An aspartate sits in a loop of 7-cyano-7-deazaguanine synthase from Oceanobacillus iheyensis, its negative charge flanked by an isoleucine and a leucine. This loop and the nearby helices and strands form the target site for a 66-residue minibinder.

Target sequence: MTGKKAVVILSGGLDSTTCMGVGKEAGYELYPISFHYGQRHDREIENAKKVASYFNVTEHKVFSLEFLKEIGGSSLTDQSMEVSQEGVGEDVPNTYVPGRNTIFLSIAASYAEAIGAEKIYVGVSAVDYSGYPDCRPEFIEAMQQTIYQGTNANPAMTIEAPLIDLSKGDTVKLGMKLNVPYHLTTSCYLGGEEACGECDSCRLRLQGFEEAGATDPIKYM

Starting binder: PVRVRVPDRRLRIKTFEILKRRRDDIGFWYQRFGGQYLVALGDGIPDDELERAVREALEEARELLR

This is the structural model for those sequences.
Amino acid sequence: MTGKKAVVILSGGLDSTTCMGVGKEAGYELYPISFHYGQRHDREIENAKKVASYFNVTEHKVFSLEFLKEIGGSSLTDQSMEVSQEGVGEDVPNTYVPGRNTIFLSIAASYAEAIGAEKIYVGVSAVDYSGYPDCRPEFIEAMQQTIYQGTNANPAMTIEAPLIDLSKGDTVKLGMKLNVPYHLTTSCYLGGEEACGECDSCRLRLQGFEEAGATDPIKYM
Amino acid sequence: PVRVRVPDRRLRIKTFEILKRRRDDIGFWYQRFGGQYLVALGDGIPDDELERAVREALEEARELLR
């Protein structure tokens, strides 16, 4: 495992940061990638950089997706549009793009092939986001088959979704045992320096820490 | 931490479900895609106890899935 590389899709949130911990524990050299859409992403990207620095990674790439404005029909291309935040018990990030994880995993696969990584970590959870098609196990399975067929990696790269069947509380329990730096993460959709504590993302996060028997280390208003 | 190989994916999923229900003091995740391992972590829990917990859940999973 020493010298084996893994790409991690790192947003600066709780779930993606837990994936950094999982990959490190598995003995991978981590290559996080983050995606920039232009608005609240600056705060998420800054937190992602702090997380990457904490893990002392060799390289942390940030990919701009602002060219997606040419596609249209998403919150990325029309600033008057808001992504619905009233999904079933879940918040949708302001950065939601139709086919988001398809895009992210495709870019991650390209990068993984270029650097010789054998794993791609993605922090999706079907438990927390059951109504979202790009968080379902069936979607990950299909992307795995697509990557198998569409890349020339040797060894073949595989998608790892360690949180797929974990609740937020299960994720916090795992991350605490992995010493994940949750104090460097953000979940709040309002984007302030202190989390609001009231948006659906904050509520889910706080519930997760309560279920894990722990105190959330970030500051709340 | 311990890694226990469970080649059959249905069995691996069922084993994970049983472990999660039986032990709230252990952290678990598993390779649902592209791998065959279930991973258990616990503070201050010896590795042989972690592996035994996984093996016992695996045996129950085998009985349930036949």
């Amino acid at each position: 495992m020493t010298g084996k590389k893994a790409v991690v899709i790192l947003s600066g949130g709780l779930d993606s940061t837990t994936c950094m911990g999982v990959g490190k524990e598995a003995g991978y050299e981590l290559y996080p990638i983050s995606f920039h859409y232009g608005q609240r992403h600056d705060r998420e990207i800054e937190n992602a950089k702090k997380v990457a620095s904490y893990f002392n990674v060799t390289e942390h790439k940030v990919f701009s997706l602002e060219f997606l404005k040419e596609i249209g029909g998403s919150s990325l291309t029309d600033q008057s549009m808001e992504v619905s935040q009233e999904g079933v018990g879940e918040d949708v990030p302001n950065t939601y793009v139709p086919g988001r994880n398809t895009i992210f995993l495709s870019i991650a696969a390209s990068y993984a092939e270029a650097i010789g990584a054998e794993k791609i970590y993605v922090g999706v959870s079907a438990v927390d986001y059951s109504g979202y098609p790009d968080c379902r196990p069936e979607f990950i399975e299909a992307m795995q088959q697509t990557i198998y067929q569409g890349t020339n990696a040797n060894p073949a790269m595989t998608i790892e979704a360690p949180l797929i069947d974990l609740s937020k509380g299960d994720t916090v329990k795992l991350g605490m045992k992995l010493n994940v730096p949750y104090h460097l993460t953000t979940s709040c959709y309002l984007g302030g320096e202190e989390a609001c504590g009231e948006c659906d993302s904050c509520r889910l996060r706080l519930q997760g820490f309560e279920e894990a028997g722990a105190t959330d280390p970030i500051k709340y208003m | 931490p311990v890694r226990v190989r469970v080649p059959d994916r249905r069995l691996r999923i069922k084993t994970f479900e049983i472990l999660k229900r039986r032990r709230d003091d252990i952290g678990f995740w598993y390779q649902r895609f592209g791998g065959q391992y279930l991973v258990a972590l616990g503070d201050g829990i010896p590795d042989d106890e972690l592996e035994r917990a996984v093996r016992e859940a695996l045996e129950e999973a085998r009985e349930l899935l036949r």

Every structure and binding outcome here comes from a computed prediction, and none from a measurement.

In the starting model, that aspartate, target D165, meets binder F16, Y30 and R32, while binder W29 lies against target V22, E160, P162 and L174. Each variant is compared with its parent, the best design so far, and its replacements carry forward only if it ranks higher.

Is I13L a gain-of-affinity replacement?

Result: No, predicted affinity is about unchanged. I13, in the binder's first helix, has no steady contact with the target. Leucine, its differently branched isomer, only grazes target D165, and binder F16 loses its packing against that aspartate.

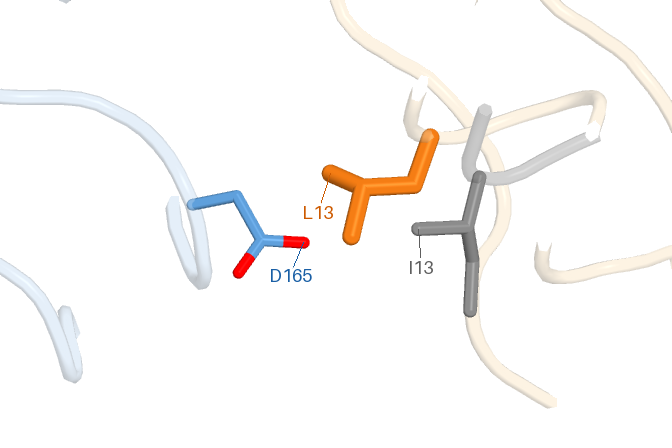
I13L beside target D165, with the old side chain in gray, the new one in orange and target residues in blue. Throughout, dashed lines are the polar contacts of just the one model drawn; the text follows the consensus of the predictions, so the two can differ.

Does D43E hurt binding?

Result: Yes, it hurts predicted binding badly. Binder D43 lies in a loop and just brushes target K177. Glutamate keeps the charge and adds only a methylene, yet the variant cannot be placed reliably on the target. The faint original contact does not explain so large a loss.

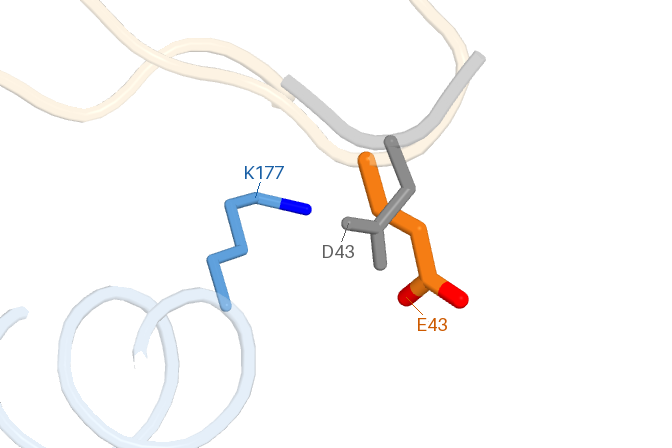
D43E near target K177, with the variant laid onto the parent's pose.

Do K20E and V39L together make a better or a worse binder?

Result: A far worse binder in the prediction. In the parent, K20 on the first helix forms a salt bridge with target D170, and V39 on the third strand lightly touches target E25. The variant has no dependable pose. Putting an acid opposite D170 is a plausible cause, but neither replacement is tested alone.

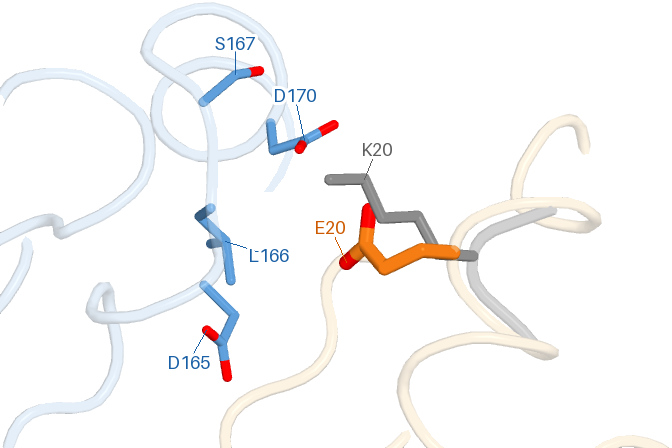
K20E near target D165, L166, S167 and D170, with the variant laid onto the parent's pose.

Any binding penalty from G34M?

Result: Yes, a large predicted penalty. Binder G34, in a loop, skims target K119 and T158, and with methionine there no convincing complex emerges. The loop may need glycine's backbone freedom, or may lack room for a long side chain.

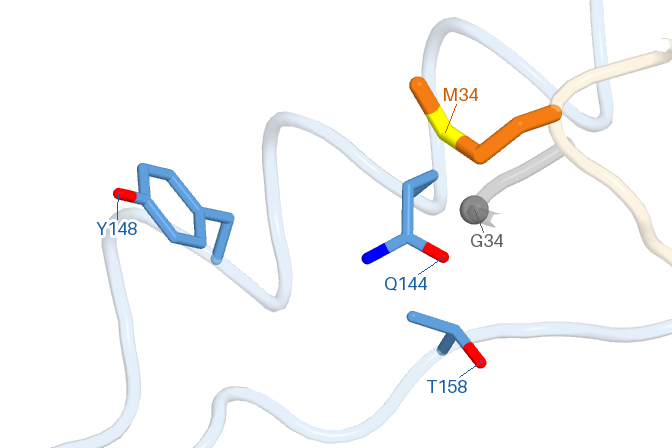
G34M with target Q144, Y148 and T158.

Suppose R3N were present. Would the design become a poorer binder?

Result: No, it is predicted to be about as good as before. R3, on the binder's first strand, forms a salt bridge with target E25, whereas the shorter, neutral asparagine finds no steady partner. The pose shifts: binder R9 trades its salt bridge with target E141 for one with D165 and rests against P137. Binder D25 loses its hydrogen bond to target K177, and binder W29 leaves target E160. Gains and losses appear to cancel.

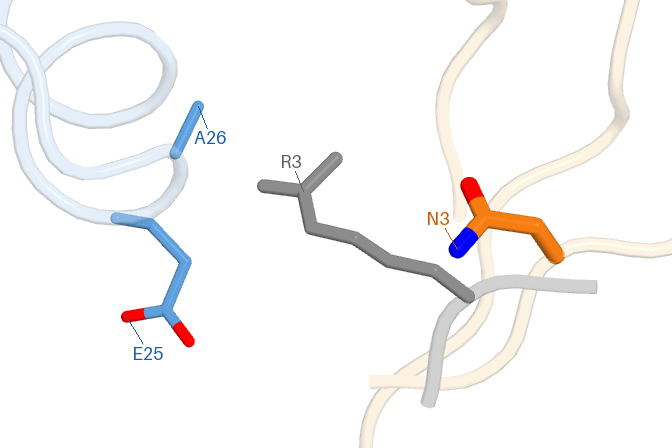
R3N with target E25 and A26.

Are I13L and G27A a gain-of-affinity pair?

Result: Yes, predicted affinity improves, and this variant becomes the parent. G27, on the binder's second strand, hardly reaches target K177, while alanine sets its methyl group against both L174 and K177. The pose shifts, with binder L13 now resting on target D165 and binder R9 and R12 forming salt bridges to it. R9 also meets target P137 and gives up E141, binder W29 leaves target E160, and binder Y30 loses its hydrogen bond to D165. Since I13L alone is neutral, the gain seems to require alanine, possibly in cooperation with the leucine.

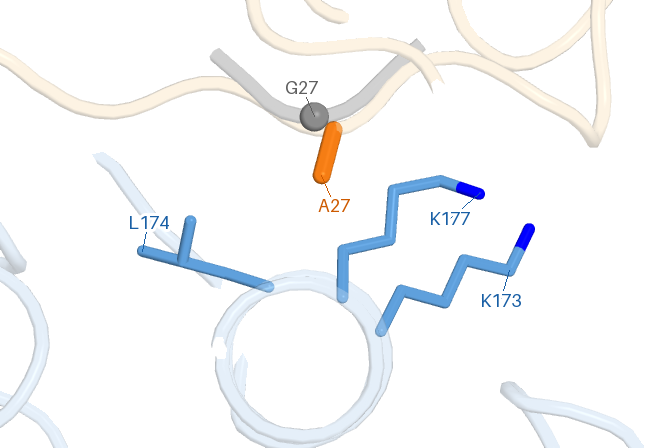
G27A with target K173, L174 and K177.

Does A27D hurt binding?

Result: Yes, modelled binding suffers severely. The parent's alanine fits against target L174 and K177, but the aspartate variant finds no reliable pose. Despite the nearby lysine, this spot seems to reward nonpolar contact, and shielding a carboxylate from water beside a leucine is probably costly.

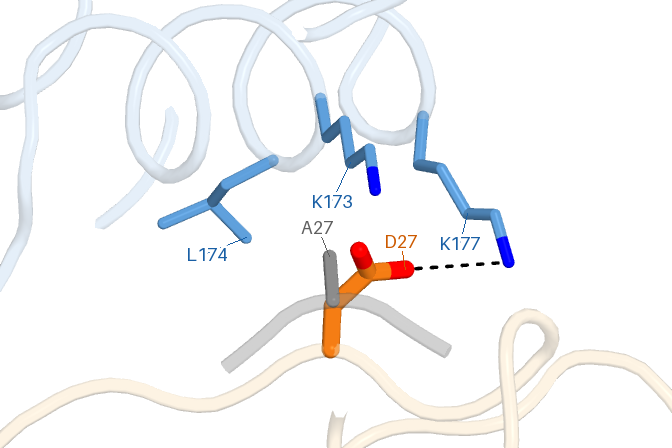
A27D with target K173, L174 and K177.

Does F33S turn the parent into a better or a worse binder?

Result: A better binder by prediction, and the replacement is kept. In the parent's pose, loop residue F33 lies against target K119 and T158 and makes a backbone hydrogen bond to E160. Serine retains that bond and the T158 contact, and adds hydrogen bonds to K119 and E160. A hydroxyl plausibly suits this charged patch better than an aromatic ring.

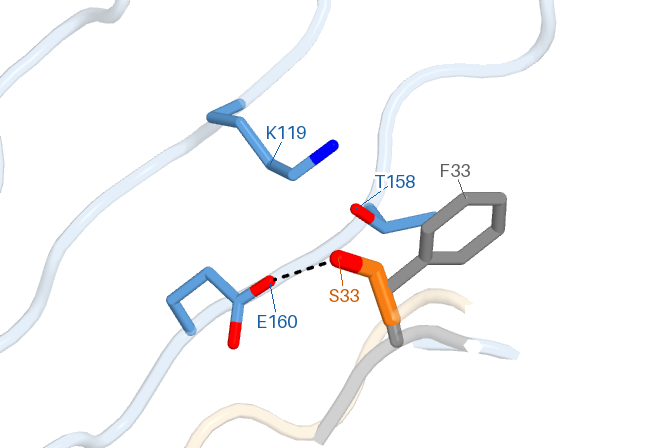
F33S with target K119, T158 and E160.

Any binding penalty from F16I?

Result: None; it brings a predicted bonus and carries forward. F16, on the binder's first helix, leans on target D165 and L166, whereas isoleucine only brushes D165. A helical turn away, binder K20 gains a salt bridge with target E211. The smaller side chain may let the helix settle so that this charge pair outweighs the lost packing.

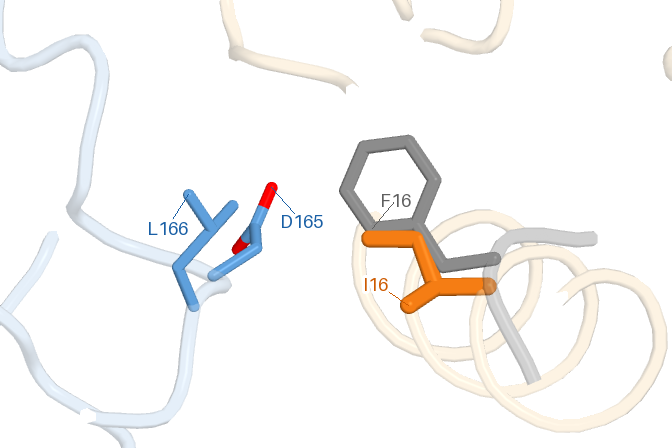
F16I with target D165 and L166.

Suppose A27F were present. Would binding be poorer?

Result: No, it is expected to be about as good, so the parent keeps alanine. Both side chains lie against target K173, L174 and K177. Binder L41 meanwhile moves from target L178 to K177. There is apparently room for a ring here, but a methyl group seems to supply the useful contact already.

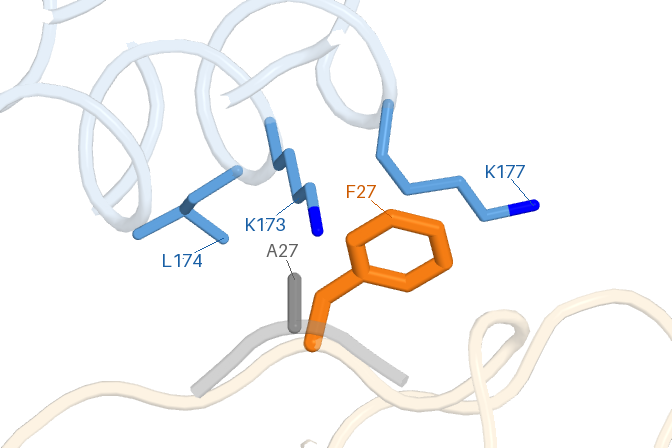
A27F with target K173, L174 and K177.

Is D43N a gain-of-affinity replacement?

Result: No, computed affinity is essentially unchanged. In this parent, D43 forms a salt bridge with target K177, which asparagine reduces to a glancing touch. The bridge therefore looks dispensable. Set beside D43E, this suggests that length matters more than charge here, although the two variants have different parents.

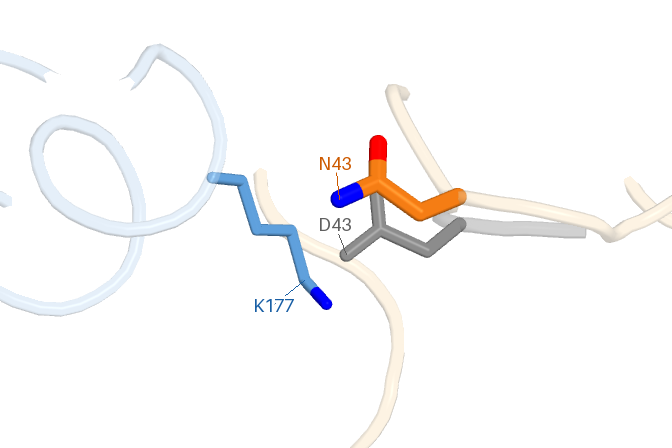
D43N with target K177.

Does L13Y hurt binding?

Result: Yes, it hurts predicted binding. Binder L13 rests on target D165, whereas tyrosine contacts target V127 instead, and the salt bridge between binder K20 and target E211 disappears. The bulky ring may nudge the first helix out of its favored position.

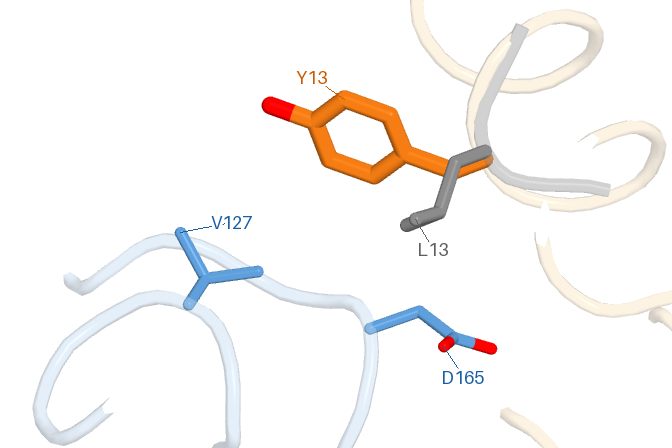
L13Y with target V127 and D165.

Does F28K make for a better or a worse binder?

Result: A much worse binder, as modelled. F28, on the binder's second strand, has only marginal contact with target L166, D170 and L174, yet with lysine no trustworthy pose is found. A charge may be poorly tolerated near those leucines, or may disturb the binder's own fold.

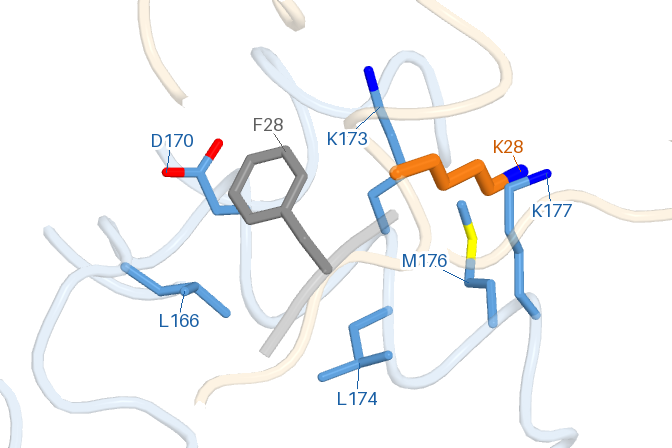
F28K near target L166, D170, K173, L174 and K177, with the variant laid onto the parent's pose.

Any binding penalty from L13M?

Result: None is predicted, and no bonus either. Methionine lies against target D165 much as the parent's leucine does. A flexible, medium-sized nonpolar side chain seems to fit this helix position more easily than tyrosine. Leucine stays.

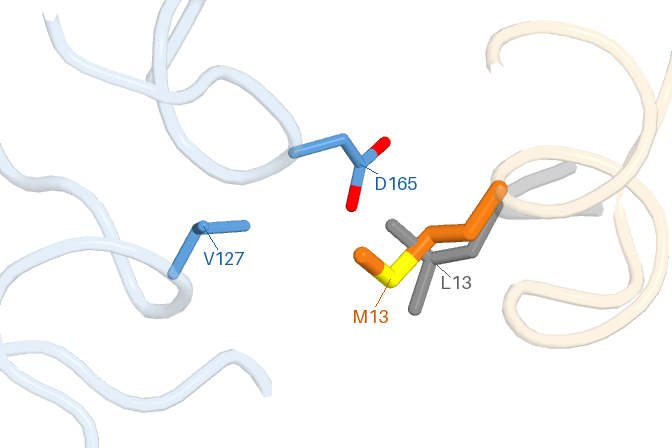
L13M with target V127 and D165.

Suppose the binder carried F28V. Would it bind more poorly?

Result: No, it is predicted to bind about as well. Valine still grazes target L166 and L174, though no longer D170. Binder K20 also loses its packing against D170, while binder L41 gains contact with target K177. The ring thus appears unnecessary, which points to lysine's charge as the likelier trouble in F28K.

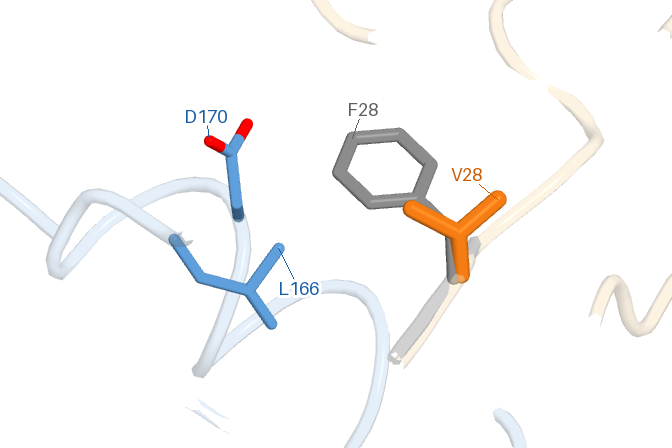
F28V with target L166 and D170.

Do R32A and S33E together bring a gain of affinity?

Result: No, predicted affinity stays about level. In the parent's loop, R32 forms a salt bridge with target E141 and hydrogen bonds to Q144 and the backbone of I159, all of which alanine loses. Binder E33 lies against target K119 and T158 and forms a salt bridge with K119, but brings its negative charge close to E160. Both positions keep their backbone hydrogen bonds to E160. The replacements may offset each other or may each matter little, and neither is kept.

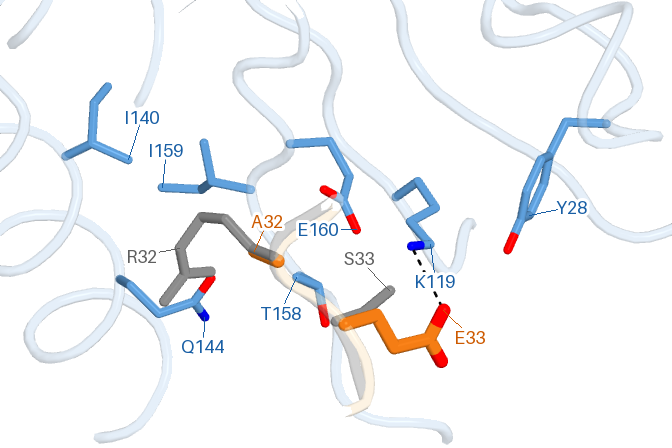
R32A and S33E with target K119, Q144, T158, I159 and E160.

Does D25I hurt binding?

Result: Yes, the predicted damage is large. Binder D25, in the loop before the second strand, makes a backbone hydrogen bond to target K177, and the isoleucine variant cannot be positioned with confidence. Isoleucine has the same backbone atoms, so the effect may be indirect: aspartate readily adopts turn shapes that a beta-branched residue resists.

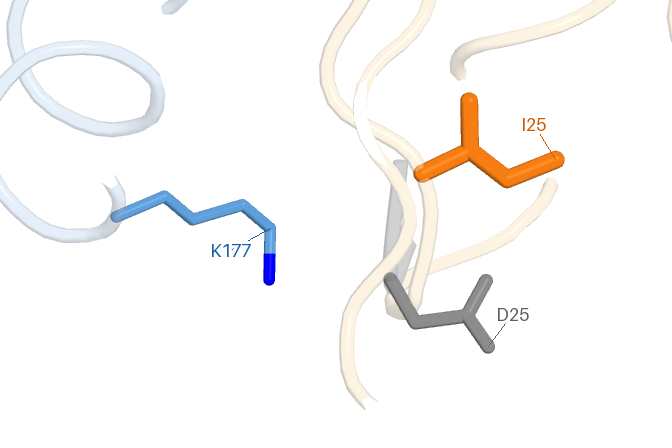
D25I near target K177, with the variant laid onto the parent's pose.

Does Y30M give a better or a worse binder?

Result: Neither; predicted binding stays comparable, and tyrosine remains. On the binder's second strand, both residues make a backbone-to-backbone hydrogen bond with target P162 and lie against P162 and I164. Methionine also reaches target D165, and binder R32 picks up target I140, without evident benefit. The shared backbone bond and nonpolar contact may be what count.

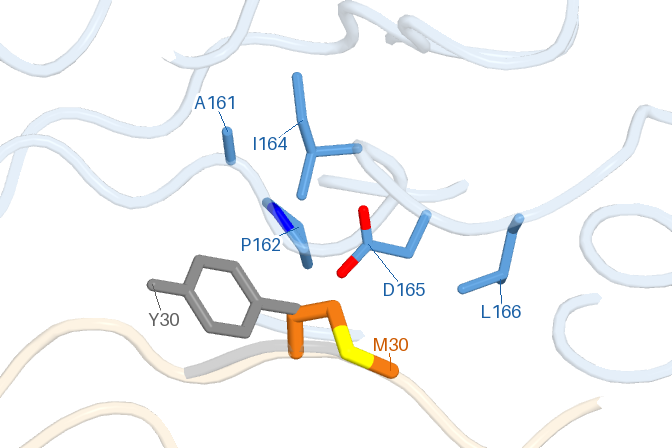
Y30M with target P162, I164 and D165.

The best design overall carries I13L, F16I, G27A and F33S, and its predicted binding ranks far above that of the start.

Final binder: PVRVRVPDRRLRLKTIEILKRRRDDIAFWYQRSGGQYLVALGDGIPDDELERAVREALEEARELLR

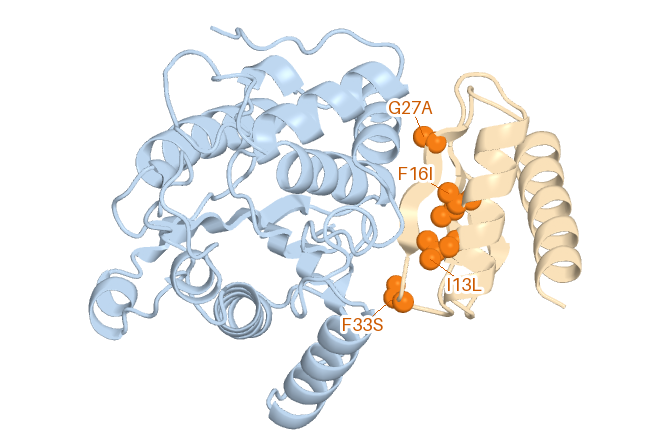
The whole final complex, with the target in pale blue, the binder in pale orange and side chains that differ from the start as orange spheres.

What does this target want from a binder?

The predictions favor a nonpolar second strand with polar contacts around it. Binder position 27 does well with a nonpolar side chain against target K173, L174 and K177, and alanine is enough. Position 28 accepts phenylalanine or valine, and position 30 accepts tyrosine or methionine over target P162 and I164. Binder W29 covers target V22, E25, P162 and L174, although no variant tests it.

On the binder's first helix, the favored arrangement pairs R9 and R12 with target D165, and K20 with target D170 and E211. Moderate aliphatic side chains rank above the aromatic ones tried there: leucine or methionine at 13, and isoleucine at 16. At binder position 33, serine is preferred to phenylalanine beside target K119 and E160.

The predictions argue against aspartate at binder position 27, lysine at 28, tyrosine at 13 and the combination of K20E with V39L. They also urge care in the binder's loops, where D25I, G34M and D43E each carry a large modelled cost even though the original residues make only light or backbone contact with the target.